# Designing a minibinder for a MoaD/ThiS family protein

The target is a MoaD/ThiS family protein from a Spirochaetota bacterium.

Target sequence: MFKKKEIEIKVKLYSGLHKDASIDRYNPDEGYILKIPKGSRVRYVVKQLGLPDIYSLAYFCNGQRIGIFTKLREGDELSCFRPSGGG

Starting binder: PRAQEEAFIQFFISYEDEANSPDLSRRGKRRLRRRVRRLIRAIRRFLRRHASRILRSLVRMLRQILRNL

Co-folded model of the target and the binder:
Amino acid sequence: MFKKKEIEIKVKLYSGLHKDASIDRYNPDEGYILKIPKGSRVRYVVKQLGLPDIYSLAYFCNGQRIGIFTKLREGDELSCFRPSGGG
Amino acid sequence: PRAQEEAFIQFFISYEDEANSPDLSRRGKRRLRRRVRRLIRAIRRFLRRHASRILRSLVRMLRQILRNL
């Protein structure tokens, strides 16, 4: 069955963010697999997960630093960090 | 090892922000290059003992920052 309207991504949460997320079980080695509409941006994902202060977080995709409005693609690995600065 | 991995990522974020600063002087660039090289060395030393995909990616990105400074 083709899923032309959805893509699958992997989300990795750092800096304790998994505790803030709406995720029942999180494996840091595997991350969290999420199916989202094709064309979704990072903002959609992190809002769906309920992460706090999403405009202040740092985002990486496949090892590249990206912004919250970046579009995600099938198979992408999104990593989310809370920058240290407020402690 | 997760705490150390997180610390390396925090240093990367800080150095990337500094590298993109419009106020960065020639002297500041020289100091930043030294810090970036030291970070690369520390990460590579850590990677000899611990596997980490994100840290390998950081090394590549830090090298790119050096090339652009």

All structures and outcomes here are model predictions, untested by experiment.

## The binder's first and third helices

Problem 1. Does R2→Q + S14→A + S57→T improve the binder's recognition of the target?

Solution. Yes, predicted recognition improves. Binder T57 still rests against target G63 and adds hydrogen bonds to that residue's backbone and to target Q64. These may outweigh two losses: binder position 2's bond to the target L13 backbone, and binder M61's packing against target F60. Binder position 14 makes no steady contact. This mutant becomes the baseline, the best design so far, to which new substitutions are applied.

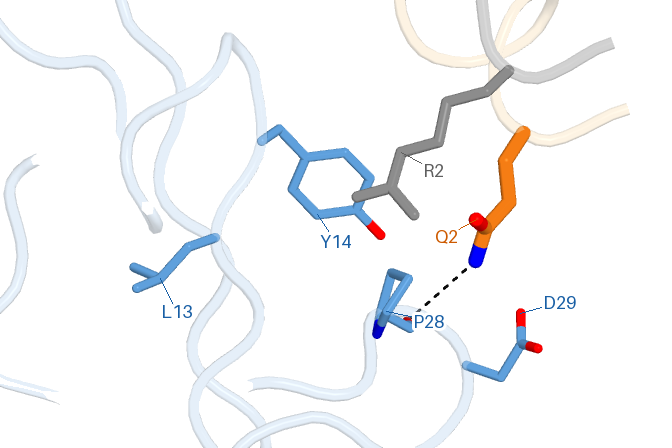
R2→Q near target L13 and P28, with the old side chain gray, the new one orange and target residues blue. Throughout, dashed lines are the polar contacts of just the one model drawn; the discussion ignores those that don't recur across predictions.

Problem 2. In what direction, if any, does E6→G + R53→A + I54→L move binding?

Solution. Sharply downward in the model, with no reliable bound arrangement. Glycine removes the side chain that bonded to target S15 and may loosen the helix, while alanine probably cannot reach target N62. No single substitution can be blamed.

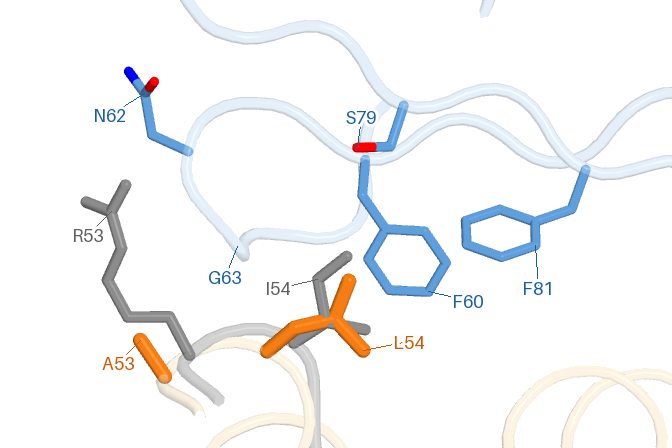
I54→L and R53→A, overlaid on the earlier pose near target F60, N62 and F81.

Problem 3. Will Q2→R + I13→F let the binder engage more strongly?

Solution. Yes, predicted engagement is much stronger. The binder's restored R2 lies against target Y14 and P28 and bonds to the latter's backbone. Binder I13 met only target P83, whereas F13 also reaches target A58 and F81, suggesting that a ring fills this hydrophobic patch better. Binder Q10 stops packing against target P83. Both substitutions are kept.

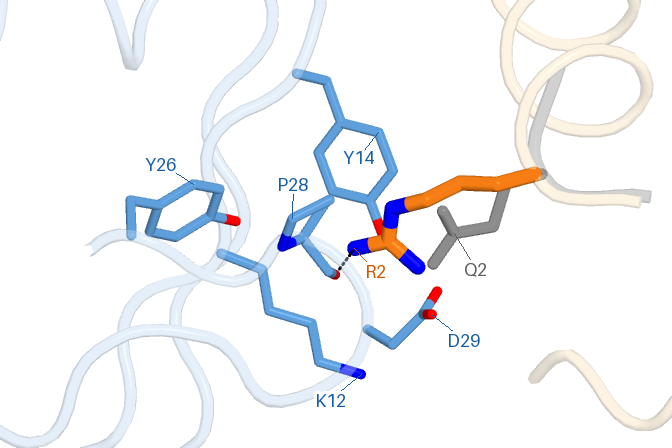
Q2→R near target Y14 and P28.

Problem 4. Is Q10→M + E16→R + M61→A bad news for binding?

Solution. Yes, very bad news in the model, which cannot place the binder confidently. Methionine cannot reproduce binder Q10's hydrogen bonds to target S15, R82 and S84. Target R65 would face a like charge instead of its salt-bridge partner, and lose the packing from binder M61. Any of these could contribute.

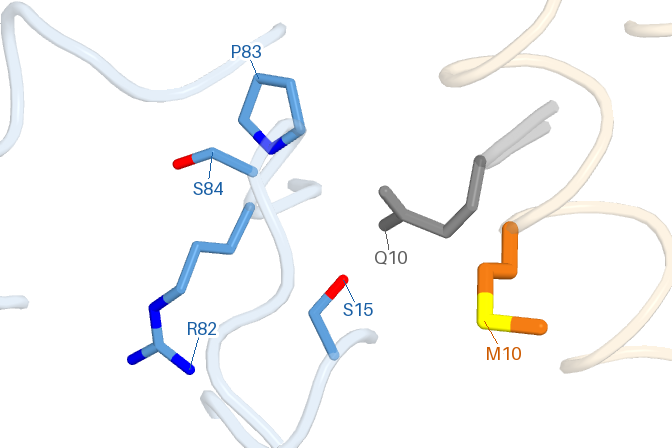
Q10→M near target S15, R82 and S84.

## Around the rim of the interface

Problem 5. Is Y15→F + E18→I + S52→D tolerated without loss of affinity?

Solution. Yes, and predicted affinity even improves. None of these binder positions steadily touches the target before or after, so contacts do not explain the gain. All three substitutions join the baseline.

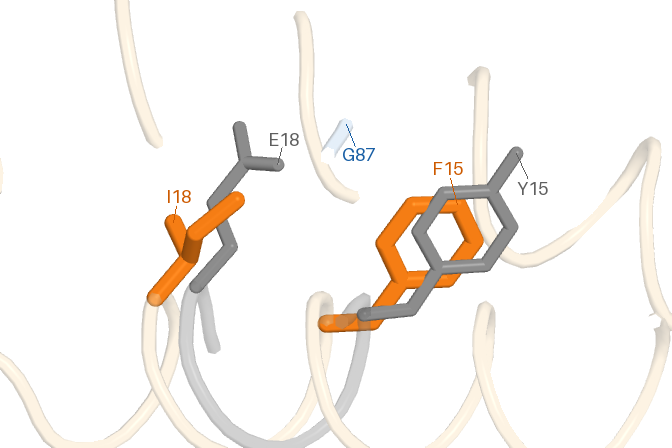
E18→I and Y15→F, shown with target G87.

Problem 6. Does E6→T + M61→F confer improved recognition?

Solution. No, computed recognition worsens greatly, and the binder's placement becomes uncertain. Threonine may be too short for binder E6's hydrogen bonds to target S15, and a rigid ring may fit target R65 less well than flexible methionine.

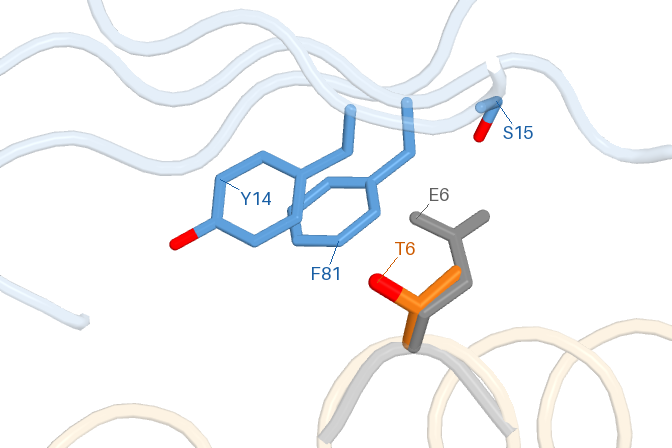
E6→T, overlaid on the earlier pose near target Y14 and S15.

Problem 7. Which way, if any, does E5→D + Q10→Y move binding?

Solution. Steeply downward, with no dependable complex predicted. Binder E5 only grazed target Y14, whereas binder Q10 bridged two target loops through hydrogen bonds. Bulky tyrosine probably cannot copy that geometry, although its effect is not isolated.

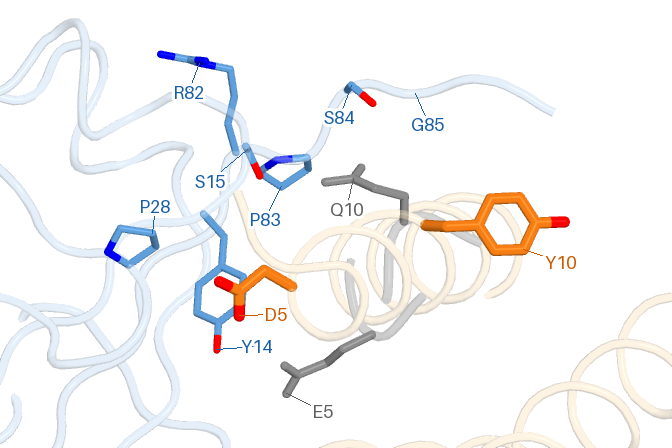
Q10→Y and E5→D, overlaid on the earlier pose near target Y14, S15, R82 and S84.

Problem 8. Will R53→H let the binder engage more strongly?

Solution. No, less strongly in the model. Arginine lay against target N62, while the shorter histidine only brushes target N62 and G63, so reach seems to matter. Elsewhere, binder Q10 loses its hydrogen bond to target S15.

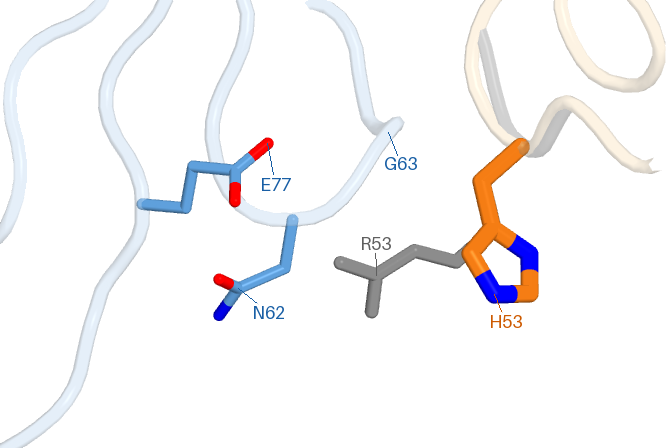
R53→H near target N62 and G63.

## The strands carrying target F60 and F81

Problem 9. Is I9→V bad news for binding?

Solution. No, the prediction is good news. Both side chains sit against target F81, so the contacts offer no clear reason. Valine, one carbon smaller, may simply fit more comfortably. It enters the baseline.

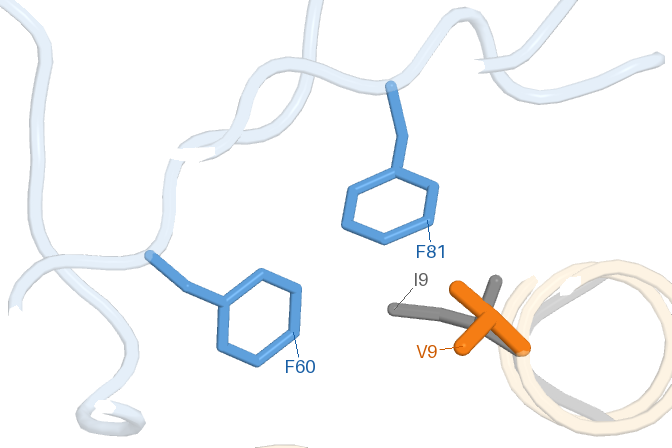
I9→V near target F60 and F81.

Problem 10. Is F13→H + I54→Y + T57→S tolerated without loss of affinity?

Solution. No, much predicted affinity is lost, along with any trustworthy pose. Histidine brings polarity to the patch at target A58, F81 and P83, and tyrosine may crowd target F60 and F81. Serine is a weaker suspect, since the starting binder docked with it.

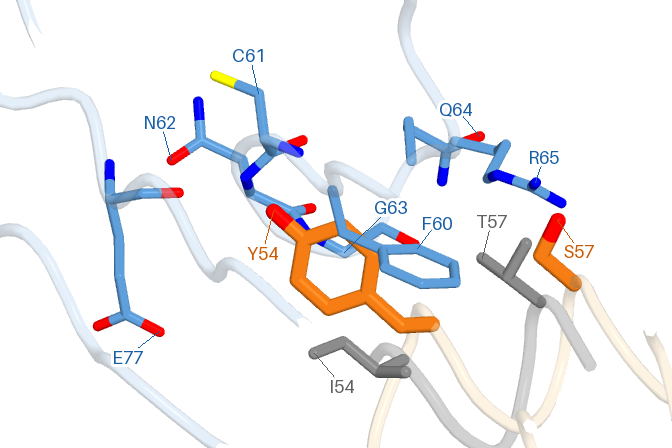
I54→Y and T57→S, overlaid on the earlier pose near target F60, G63 and Q64.

Problem 11. Does V9→M + I54→D improve recognition?

Solution. No, modelled recognition is far worse, and no convincing complex forms. Binder I54 covered target F60 and F81, where burying aspartate's charge is likely to be costly. Methionine may also overfill the space beside target F81.

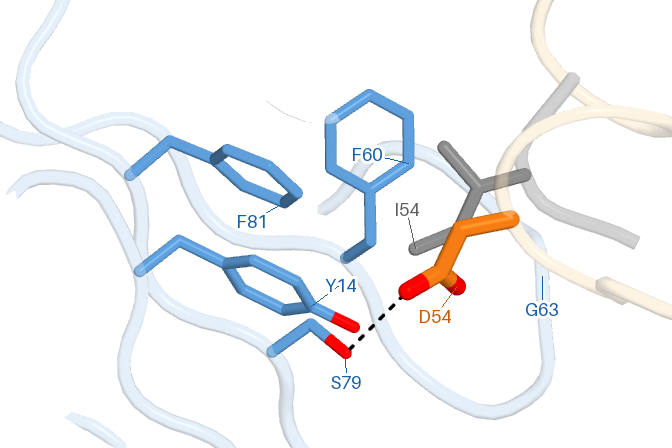
I54→D near target F60 and F81.

Problem 12. In what direction, if any, does E5→F + R53→D + I54→F move binding?

Solution. Far downward in the prediction, despite new packing. Binder F5 reaches target Y14 and F81, and binder F54 still meets target F60 and F81. However, binder D53 leaves target N62, and binder E6, L58 and R60 each lose an interaction, with target S15, F60 and Q64 respectively. The added rings may displace their neighbours.

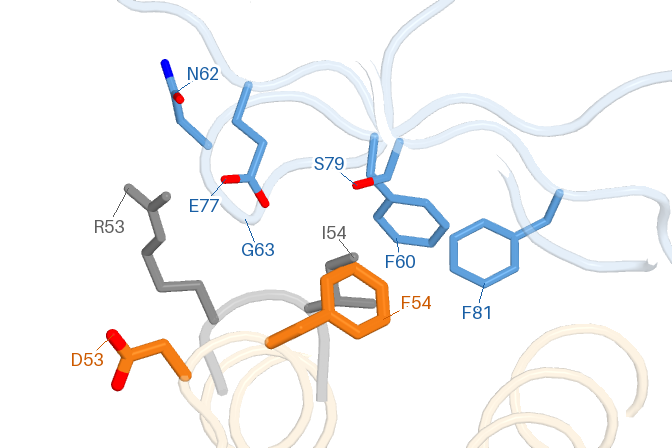
I54→F and R53→D near target F60, N62 and F81.

Problem 13. Will V9→A + F13→N let the binder engage more strongly?

Solution. No, far less strongly in the model, which settles on no clear pose. Both original side chains leaned on target F81. Small alanine and polar asparagine probably leave that hydrophobic surface poorly covered.

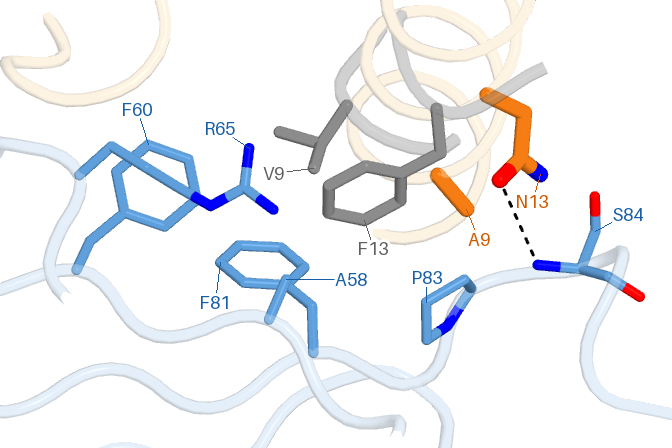
F13→N and V9→A near target A58, F81 and P83.

## The target's loops and the adjoining strands

Problem 14. Is E6→K + F13→I + R53→T bad news for binding?

Solution. Yes, predicted binding suffers badly, and the docking is unreliable. Lysine cannot accept hydrogen bonds from target S15 as glutamate can. Isoleucine covered less at binder position 13 earlier, and threonine may fall short of target N62.

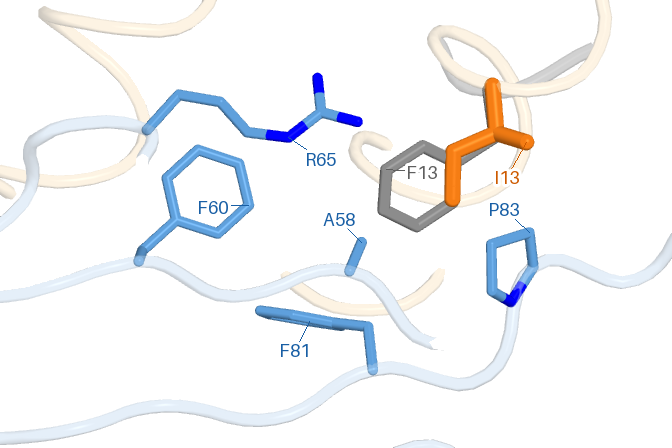
F13→I, overlaid on the earlier pose near target A58, F81 and P83.

Problem 15. Is E5→R + E6→Y + I54→K tolerated without loss of affinity?

Solution. No, computed affinity drops steeply, leaving no credible pose. Tyrosine probably disrupts the bonds to target S15, while lysine would bring a charge against target F60 and F81. Arginine's effect beside target Y14 cannot be separated out.

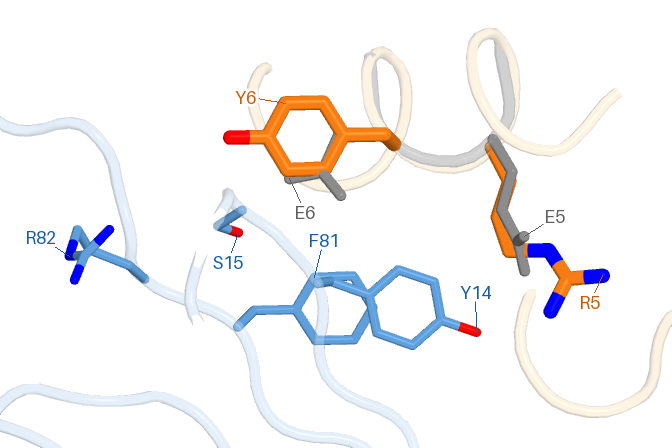
E6→Y and E5→R, overlaid on the earlier pose near target Y14 and S15.

Problem 16. Does E6→F + L58→F confer improved recognition?

Solution. No, predicted recognition worsens severely, and the complex is poorly defined. A phenylalanine ring cannot replace the hydrogen bonds to target S15, and may be too bulky where binder L58 met target F60.

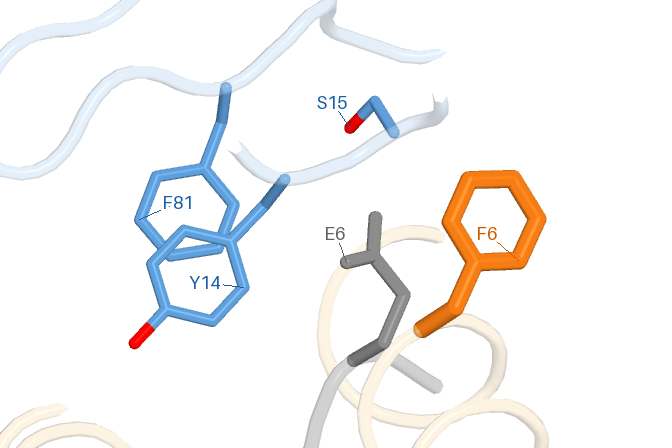
E6→F near target Y14, S15 and F81.

Problem 17. Which way, if any, does E5→D + M61→F move binding?

Solution. Sharply downward, with no secure placement predicted. Aspartate may lose contact with target Y14, and phenylalanine may sit badly against target R65. These substitutions accompanied Q10→Y and E6→T respectively, so those earlier losses need not come solely from broken hydrogen bonds.

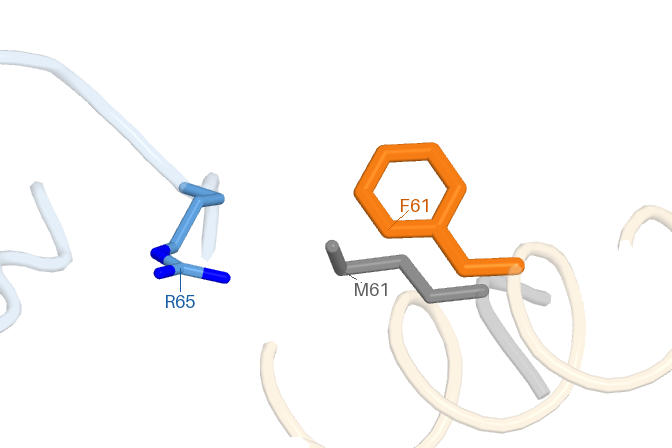
M61→F, overlaid on the earlier pose near target R65.

Problem 18. Will R2→L + E16→M + I54→K let the binder engage more strongly?

Solution. No, expected engagement is much weaker, and the pose is unresolved. The mutant removes the side chains that bonded to the backbone of target L13 and P28 and formed the salt bridge with target R65. Lysine probably also suits the target's aromatic patch poorly.

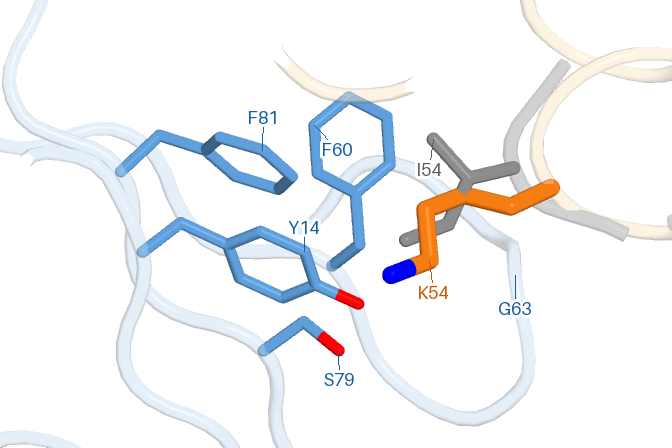
I54→K, overlaid on the earlier pose near target F60 and F81.

Problem 19. Is Q10→T bad news for binding?

Solution. Yes, predicted binding weakens. Glutamine bonded to target S15 and S84 and to the backbone of target R82 and S84, whereas threonine only skims S84. Binder E6 also loses packing and a hydrogen bond at target S15, though it gains contact with target Y14. Glutamine's longer amide side chain appears to hold this network together.

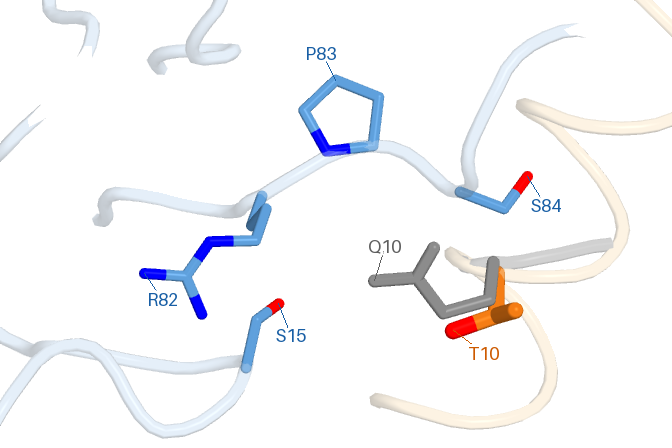
Q10→T near target S15, R82 and S84.

## The whole interface

The best design is the mutant from Problem 9, predicted to bind far better than the start. It carries I9→V + I13→F + S14→A + Y15→F + E18→I + S52→D + S57→T.

Final binder: PRAQEEAFVQFFFAFEDIANSPDLSRRGKRRLRRRVRRLIRAIRRFLRRHADRILRTLVRMLRQILRNL

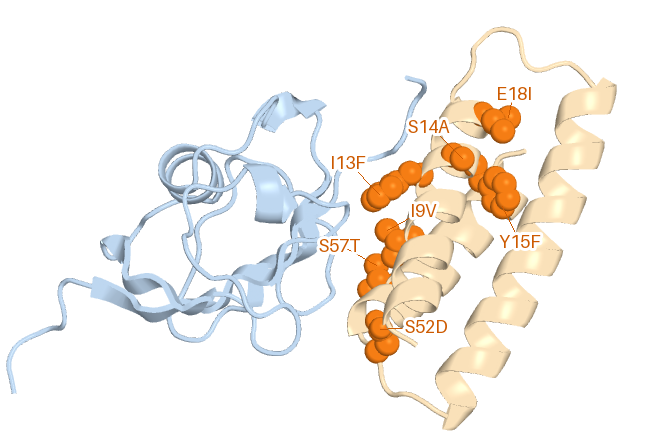
The final complex, with the target pale blue, the binder pale orange and side chains that differ from the start as orange spheres.

The predictions favor a closely fitted hydrophobic centre: binder V9, I54 and L58 over the patch at target F60 and F81, and an aromatic binder F13 spanning target A58, F81 and P83.

Around it, they favor polar side chains with enough reach: binder Q10 and E6 at the loops containing target S15 and S84, binder R2 at target L13 and P28, and binder R53 at target N62. Binder T57 and R60 hydrogen-bond to target G63 and Q64, while the binder's acidic E16 and flexible M61 meet target R65.

They disfavor shortening binder Q10 or R53, each tested alone. Less certainly, because the substitutions came in groups, they disfavor replacing binder E6 or E16, putting polar or charged groups in the centre, and adding rings at binder positions 54, 58 or 61.